Nanobody variants against a Brevundimonas DUF1353 protein

The target was a DUF1353 domain-containing protein from Brevundimonas.

Target sequence: MSRFTDATWRETGETRAGRPIVCLTSPLSYDVGFLGSGWAITAPEGFCTDLASIPRLILRTEWGQRLAGQIARSAVVHDRMRTDRRWPKLLGDYVFLEAMGVDGVSRVSRAVAFVAVLLNFNRD

Starting nanobody, numbered sequentially along the chain: QLQLVESGGGLVQAGGSLRLSCTASGSGDFMGWFRQGPGKEREFVAVIYWSSGSTYYVDSVKGRFTISRDNAKNTLYLQMNSLKSEDTAVYYCAAMTPLYLRRFYWGKGTRVTVSS

The two are predicted to dock like this:
């Protein structure tokens, strides 16, 4: 049983700041802390994102492209929290860190991705 | 495992005040308050970052609620003034543990009922 729901998305063919824009075709939900905690971050069907949580520099390498695939669901959750102003940035960064662990991302890879969002390394 | 114990909930008239407490068995990177009203999703209320003391509040409680801490007692407080009926909820203390276990922990909650 995953703290993530299954989700689908489509690529729009459009870009923002060199990042492809994707839109959810079904909702993505993540339970924070433990399954059934009562706090879920939901990115609804139709939510569109350029996945800005994925550092632009690492997308230029094969390792970075594989990492981007591994963290994709967590990055959607993070982007949803950044666009939904109910929460401060740092809270979203910590939810992102937890969510990557749930998806089995290695400690080193999680640390790289977390530091990038914490320090905004992907600013263009 | 980090243990969080809330207290201070109760029944109060609109316009009244309550102070919630949350005692933690250890320290985390931050602690905060969430609430869940009847039939609603759990929502963020306030957070304090343990090392810096910086605070952030959801807009609906700004100017009415104050989050604070007592580092010596590992205790988090939420002072709730000018309470409204829409503040009725179970209030949960939340924390993220340091270093070894990067996960969120929740208390069992304390009920606040605001009568109009």
């Amino acid at each position: 049983m995953s703290r993530f729901t299954d989700a689908t998305w489509r690529e729009t063919g459009e870009t923002r700041a060199g990042r492809p824009i994707v839109c959810l075709t079904s909702p993505l939900s993540y339970d924070v802390g433990f399954l059934g905690s009562g706090w879920a971050i939901t990115a609804p069907e139709g939510f569109c994102t350029d996945l800005a949580s994925i550092p632009r520099l690492i997308l230029r390498t094969e390792w970075g492209q594989r990492l981007a695939g591994q963290i994709a669901r967590s990055a959607v959750v993070h982007d949803r929290m950044r666009t939904d102003r109910r929460w401060p940035k740092l809270l979203g960064d910590y939810v992102f860190l937890e969510a990557m662990g749930v998806d089995g991302v290695s400690r080193v890879s999680r640390a790289v991705a977390f530091v990038a969002v914490l320090l905004n390394f992907n600013r263009d | 495992q980090l243990q969080l114990v809330e207290s201070g909930g109760g029944l109060v008239q609109a316009g009244g005040s309550l102070r919630l407490s949350c005692t933690a068995s250890g320290s985390g990177d931050f602690m905060g308050w969430f609430r869940q009203g009847p039939g609603k999703e759990r929502e963020f209320v306030a957070v304090i970052y343990w090392s810096s003391g910086s605070t952030y509040y959801v807009d609906s409680v700004k100017g009415r609620f104050t989050i604070s801490r007592d580092n010596a007692k590992n205790t988090l407080y939420l002072q709730m003034n000018s309470l409204k009926s829409e503040d009725t909820a179970v209030y949960y203390c939340a924390a993220m543990t340091p270093l070894y276990l990067r996960r969120f922990y929740w208390g069992k909650g304390t009920r606040v009922t605001v009568s109009s």

All structures and binding outcomes described here were predicted by computation, and none was measured in an experiment.

The first variant, Asp29Gln, left predicted binding unchanged. The nanobody's Asp29 lay against Tyr94, on a target helix, and formed a hydrogen bond with it. Glutamine kept both interactions, which suggested that a neutral amide could serve as well as a charged carboxylate here. The starting design remained the baseline.

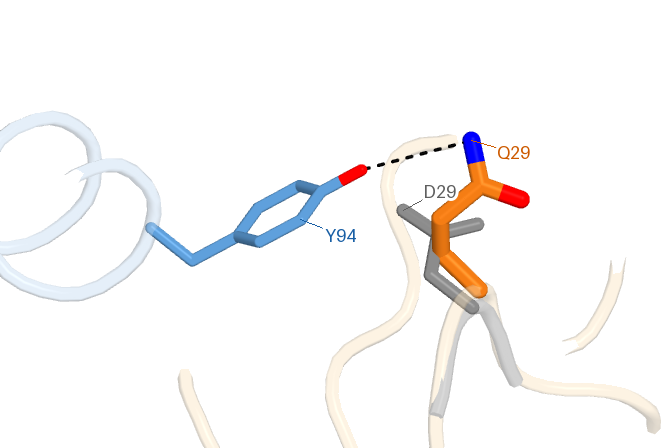
Asp29Gln beside target Tyr94, with the old side chain in gray, the new one in orange and the target residue in blue. Only one of the repeated predictions is pictured each time, with dashes for its possible hydrogen bonds; a bond that most other predictions lack is treated as absent in the text.

With Asp29Phe, predicted binding was reduced, and the mutation was not kept. A phenyl ring could not supply aspartate's hydrogen bond to target Tyr94, and it needed more room. Either difference may have mattered, but the modelled placement was too uncertain to tell.

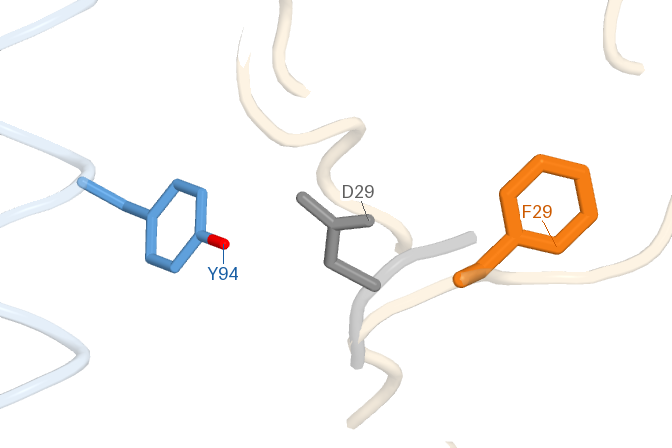
Asp29Phe shown with target Tyr94.

Tyr49Leu made no appreciable difference to predicted binding, so the baseline stood. The nanobody's tyrosine had rested against the helical target residue Leu90. Leucine would be a reasonable partner for another leucine, but its contacts could not be assigned reliably. The result hinted only that the aromatic ring was dispensable.

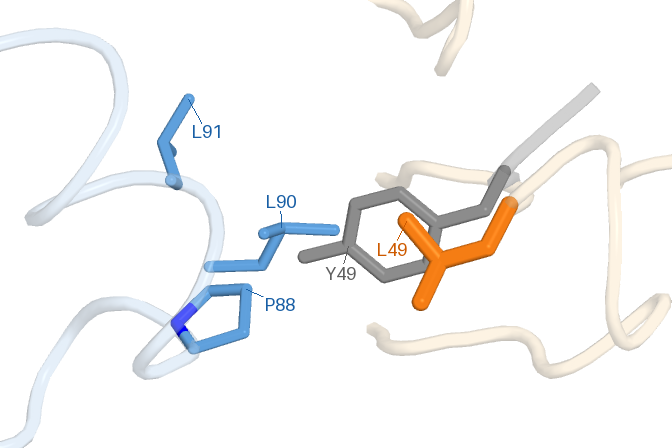
Tyr49Leu with target Pro88, Leu90 and Leu91.

The double mutation Tyr49Phe/Arg103Tyr also left predicted binding about the same. Phe49 still met target Leu90 without the hydroxyl group. Arg103 had only grazed target Gly33 and Glu98, whereas Tyr103 lay against Leu97 and Glu98. Nearby, the nanobody's Phe104 gained contact with target Trp39 but lost its backbone hydrogen bond to Glu98, and its Arg102 parted from target Leu97. Gains and losses may have cancelled, and neither mutation was retained.

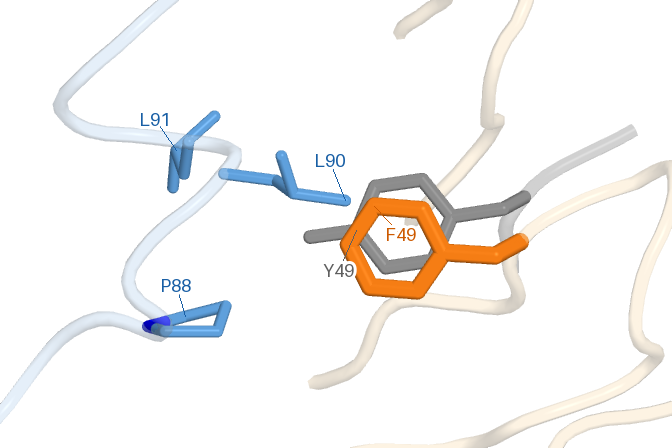
Tyr49Phe near target Pro88, Leu90 and Leu91.

Phe104Lys reduced predicted binding and was set aside. The nanobody's Phe104 had occupied a hydrophobic patch formed by target Val32, from a loop, and Leu91, Tyr94 and Val95, from a helix. No dependable arrangement emerged for lysine. A likely difficulty was that its charged tip would be costly to remove from water, while its thin chain would cover the patch less well than a ring.

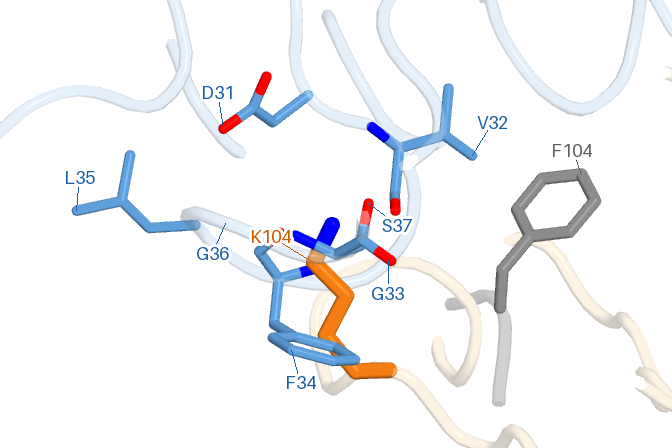
Phe104Lys, with the variant laid onto the earlier design's pose, beside target residues Asp31 through Ser37.

Predicted binding fell with Phe104His as well, and phenylalanine stayed. Histidine offered a flat ring, but a smaller and more polar one. Its position was unresolved, so a poor match to the target's valine and leucine side chains remained an inference from chemistry.

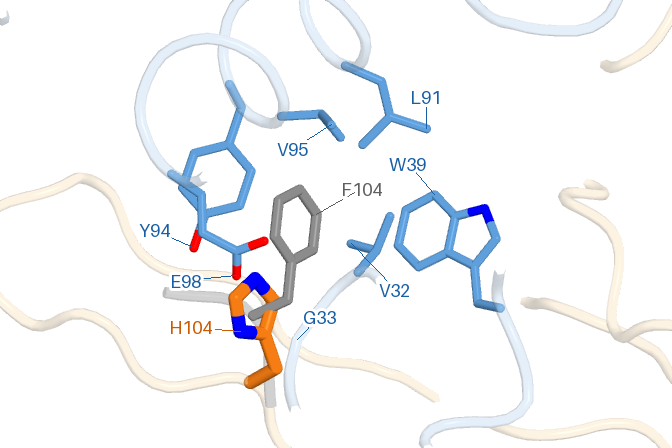
Phe104His among target Val32, Trp39, Leu91, Tyr94, Val95 and Glu98.

Arg102Pro improved predicted binding and became the new baseline. Both residues touched the helical target residue Leu97, so the contacts did not explain the gain. Proline restricts the backbone and may have steadied the nanobody's third binding loop in a useful shape. Removing a positive charge from beside a hydrophobic side chain could also have helped.

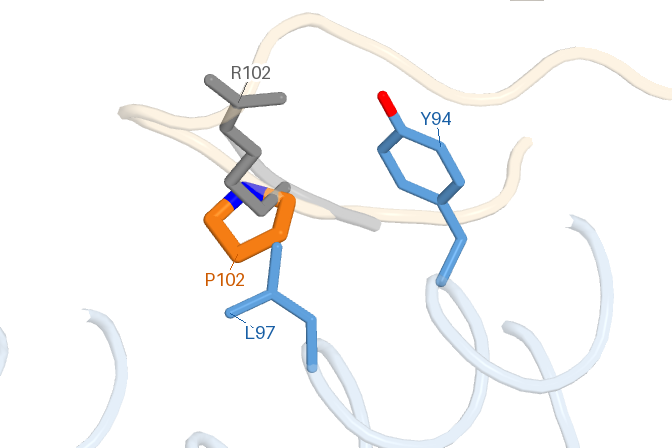
Arg102Pro with target Tyr94 and Leu97.

On this background, Tyr49His/Arg103Tyr reduced predicted binding. His49 stayed against target Leu90, and Tyr103 replaced arginine's glancing contacts with packing against target Leu97 and Glu98 and a hydrogen bond to Arg110. The nanobody's Phe30, Met96 and Pro98 gained contacts with target Leu90, Leu91 and Tyr94, respectively. However, its Pro102 left target Leu97, and hydrogen bonds were lost between its Phe104 backbone and target Glu98 and between its Trp106 and the target Val32 backbone. These losses may have outweighed the additions, although neither mutation could be blamed alone. Both were dropped.

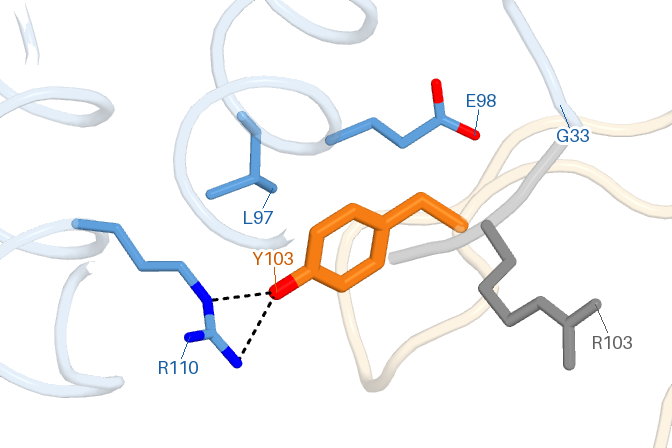
Arg103Tyr with target Gly33, Leu97, Glu98 and Arg110.

Phe104Leu brought a large reduction in predicted binding and was discarded. In the baseline, the ring contacted target Val32, Leu91, Tyr94, Val95 and Glu98, but leucine could not be placed with any certainty. Together with the lysine and histidine variants, this suggested that the site needed a side chain that was broad and flat as well as nonpolar.

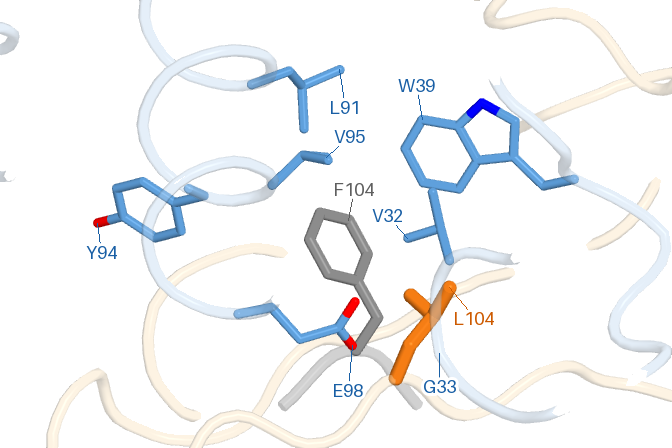
Phe104Leu among target Val32, Trp39, Leu91, Tyr94, Val95 and Glu98.

Tyr49Arg/Leu101Glu improved predicted binding, and both mutations joined Pro102 in the baseline. Arg49 preserved the contact with target Leu90, plausibly through the hydrocarbon part of its side chain. Leu101 had lacked a consistent partner, whereas Glu101 formed a salt bridge with Arg107 on a target helix. The nanobody's Phe34 also gained contact with target Leu91. The new charge pair was an attractive explanation, but neither mutation was examined separately.

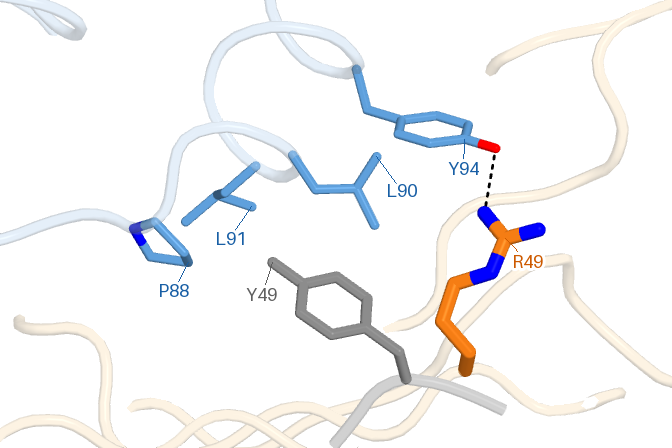
Tyr49Arg with target Pro88, Leu90, Leu91 and Tyr94.

With Leu99Asp, predicted binding was sharply reduced, so leucine was kept. In the baseline, the nanobody's Leu99 nestled against the helical target residues Leu97 and Phe114. Aspartate made no lasting contact with the target. Its short, charged side chain probably favored water over this oily surface, leaving the hydrophobic packing unreplaced.

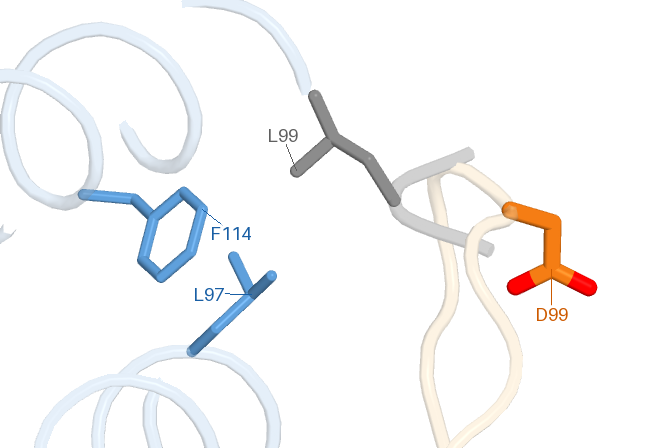
Leu99Asp beside target Leu97 and Phe114.

Asp29Ile/Pro102Asp greatly reduced predicted binding and was not carried forward. Ile29 still touched target Tyr94 but made no hydrogen bond to it. Asp102 kept the contact with target Leu97 and added a salt bridge to Arg110. That charge pair evidently did not offset the costs, which may have included the missing hydrogen bond and the loss of proline's rigidity. The share due to each mutation was unknown.

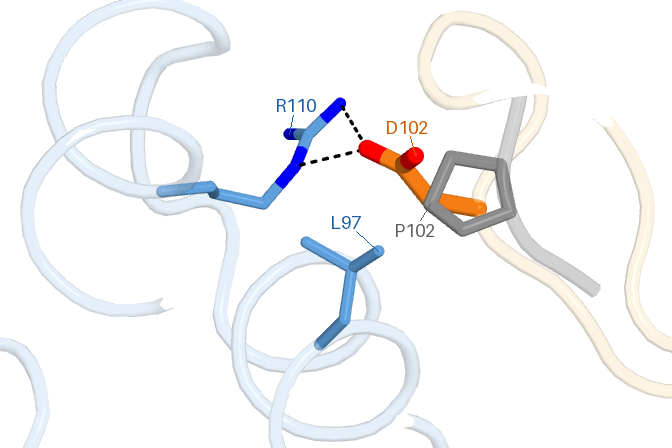
Pro102Asp with target Leu97 and Arg110.

For Met96Tyr/Phe104His, predicted binding was reduced, and neither mutation was adopted. The nanobody settled into a different position on the target. Met96 had lain against target Tyr94, but Tyr96 took over much of Phe104's former site, touching target Val32, Trp39, Leu91, Val95 and Glu98 and forming a hydrogen bond with the last. His104 was left with only target Trp39. Elsewhere, the nanobody's Pro98 and Leu99 met target Tyr94 while its Asp29 stopped packing there, and its Phe34 lost target Leu91. The hydrogen bond to the target Ser37 backbone passed from the nanobody's Arg42 to its Trp106. Supplying an aromatic ring from another position apparently did not substitute for the original arrangement, although the effect of Tyr96 alone was unknown.

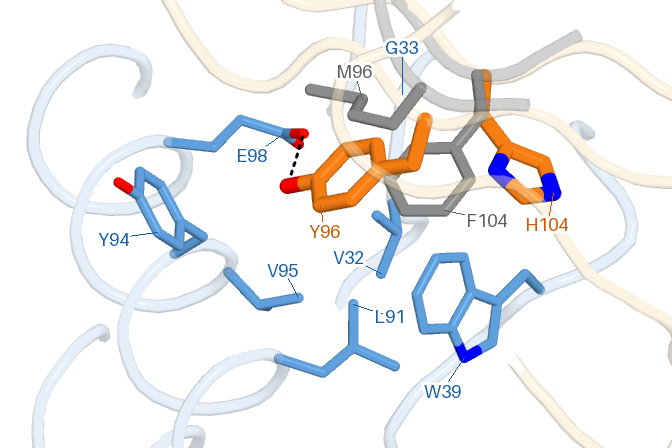
Met96Tyr/Phe104His, with the old nanobody laid onto the new pose, among target Val32, Trp39, Leu91, Tyr94, Val95 and Glu98.

The single mutation Asp29Leu lowered predicted binding, leaving the baseline as it was. Leucine maintained the packing against target Tyr94 and gave up the hydrogen bond. Since glutamine had been tolerated and every variant with a nonpolar residue here had fared worse, position 29 appeared to prefer a polar side chain.

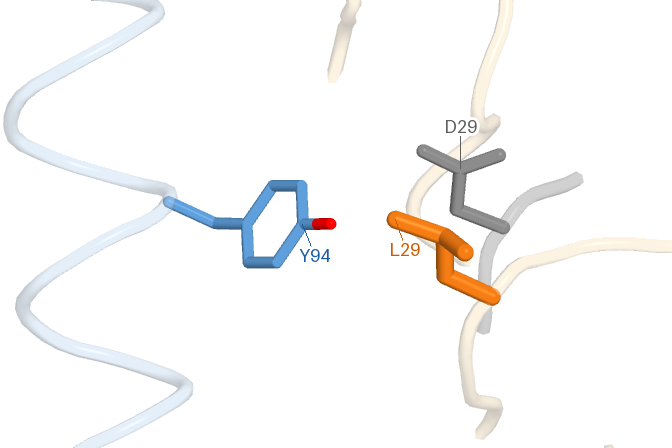
Asp29Leu next to target Tyr94.

Predicted binding was essentially unchanged by Leu99Tyr, and the baseline kept its leucine. Where leucine had touched both target Leu97 and Phe114, tyrosine touched only Phe114. Contact between the two aromatic side chains may have made up for the loss. Set beside the aspartate variant, the result suggested that a nonpolar surface mattered more here than an exact shape.

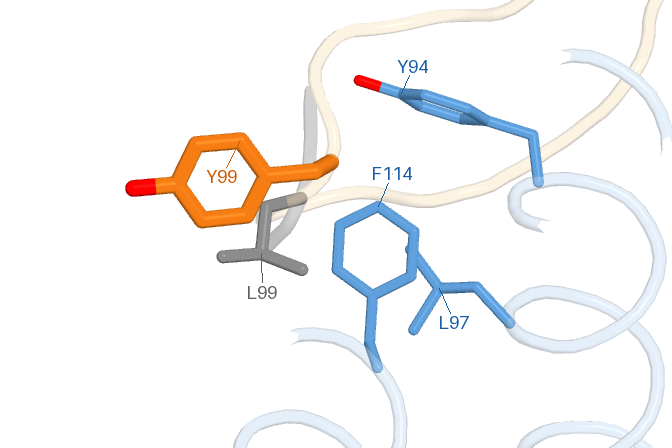
Leu99Tyr with target Tyr94, Leu97 and Phe114.

Phe30Leu improved predicted binding and was added to the baseline. Phenylalanine had contacted target Leu91 and Tyr94, whereas leucine contacted Leu90 and Tyr94 on the same helix. The backbone of the nanobody's Tyr100 also gained a hydrogen bond to target Arg110. The smaller, branched side chain may have fitted the helix more comfortably and allowed the third binding loop to settle against the target.

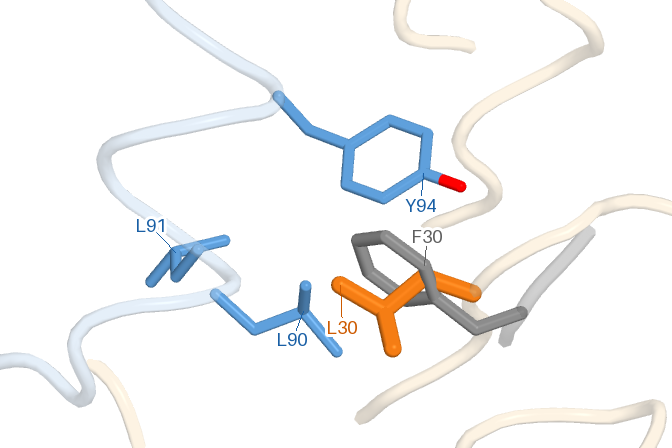
Phe30Leu with target Leu90, Leu91 and Tyr94.

Gly28Thr left predicted binding about where it was and was not retained. Neither residue had a consistent partner on the target. The nanobody's Met96 gained contacts with target Leu97 and Glu98, while its Pro102 lost contact with Glu98. Hydrogen bonds from its Asp29 to target Tyr94 and from its Tyr100 backbone to target Arg110 also disappeared. These indirect changes may have roughly balanced one another.

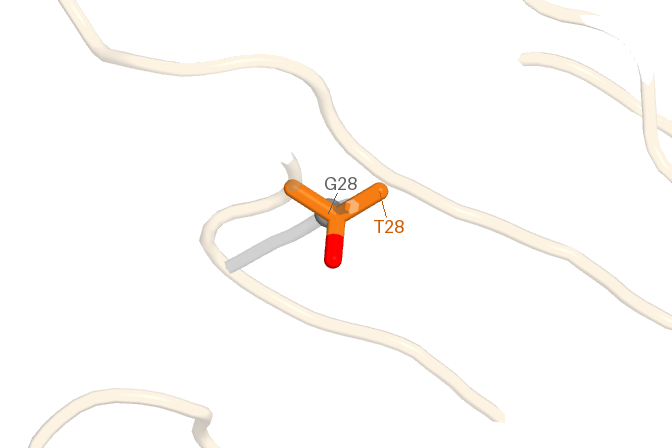
Gly28Thr, with no target residue near enough to be drawn.

The best design overall was Phe30Leu/Tyr49Arg/Leu101Glu/Arg102Pro. Its predicted binding was greatly improved over that of the starting nanobody, and its interface was modelled with confidence.

Final nanobody: QLQLVESGGGLVQAGGSLRLSCTASGSGDLMGWFRQGPGKEREFVAVIRWSSGSTYYVDSVKGRFTISRDNAKNTLYLQMNSLKSEDTAVYYCAAMTPLYEPRFYWGKGTRVTVSS

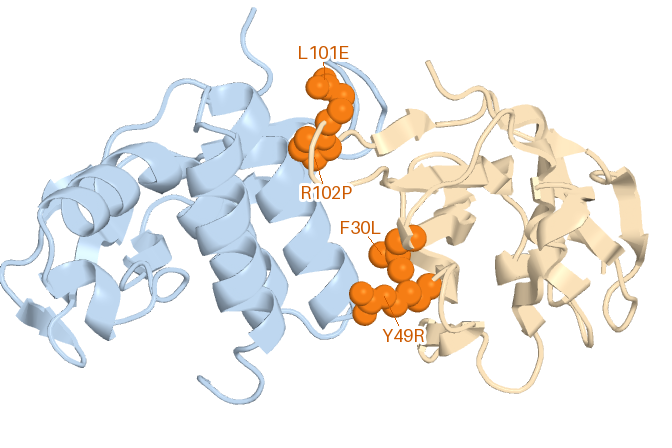
The final complex, with the target in pale blue, the nanobody in pale orange and the side chains that differ from the start as orange spheres.

Taken together, the predictions favored a binder that covered the target's hydrophobic helical surface. The clearest requirement was phenylalanine at nanobody position 104, against target Val32, Leu91, Tyr94 and Val95, with its backbone hydrogen-bonded to Glu98. Position 99 needed a side chain able to pack against target Phe114, such as leucine or tyrosine. Leucine was preferred at position 30, beside target Leu90 and Tyr94, and proline at position 102, beside target Leu97. Position 29 did best with aspartate or glutamine, each able to hydrogen-bond to target Tyr94. Arg49 and Glu101 were favored as a pair, although the salt bridge to target Arg107 was not among the final design's contacts.

Several nanobody residues that were never varied held the target's loops in the final model. Its Phe34, Arg42 and Trp106 gathered around target Trp39, with the latter two also bonding to the target backbone, while its Phe44 and Tyr56 met target Pro88. The predictions disfavored lysine, histidine or leucine at position 104, aspartate at position 99 and nonpolar side chains at position 29. They also gave no reward for added contacts, even a salt bridge, in variants that gave up established hydrogen bonds.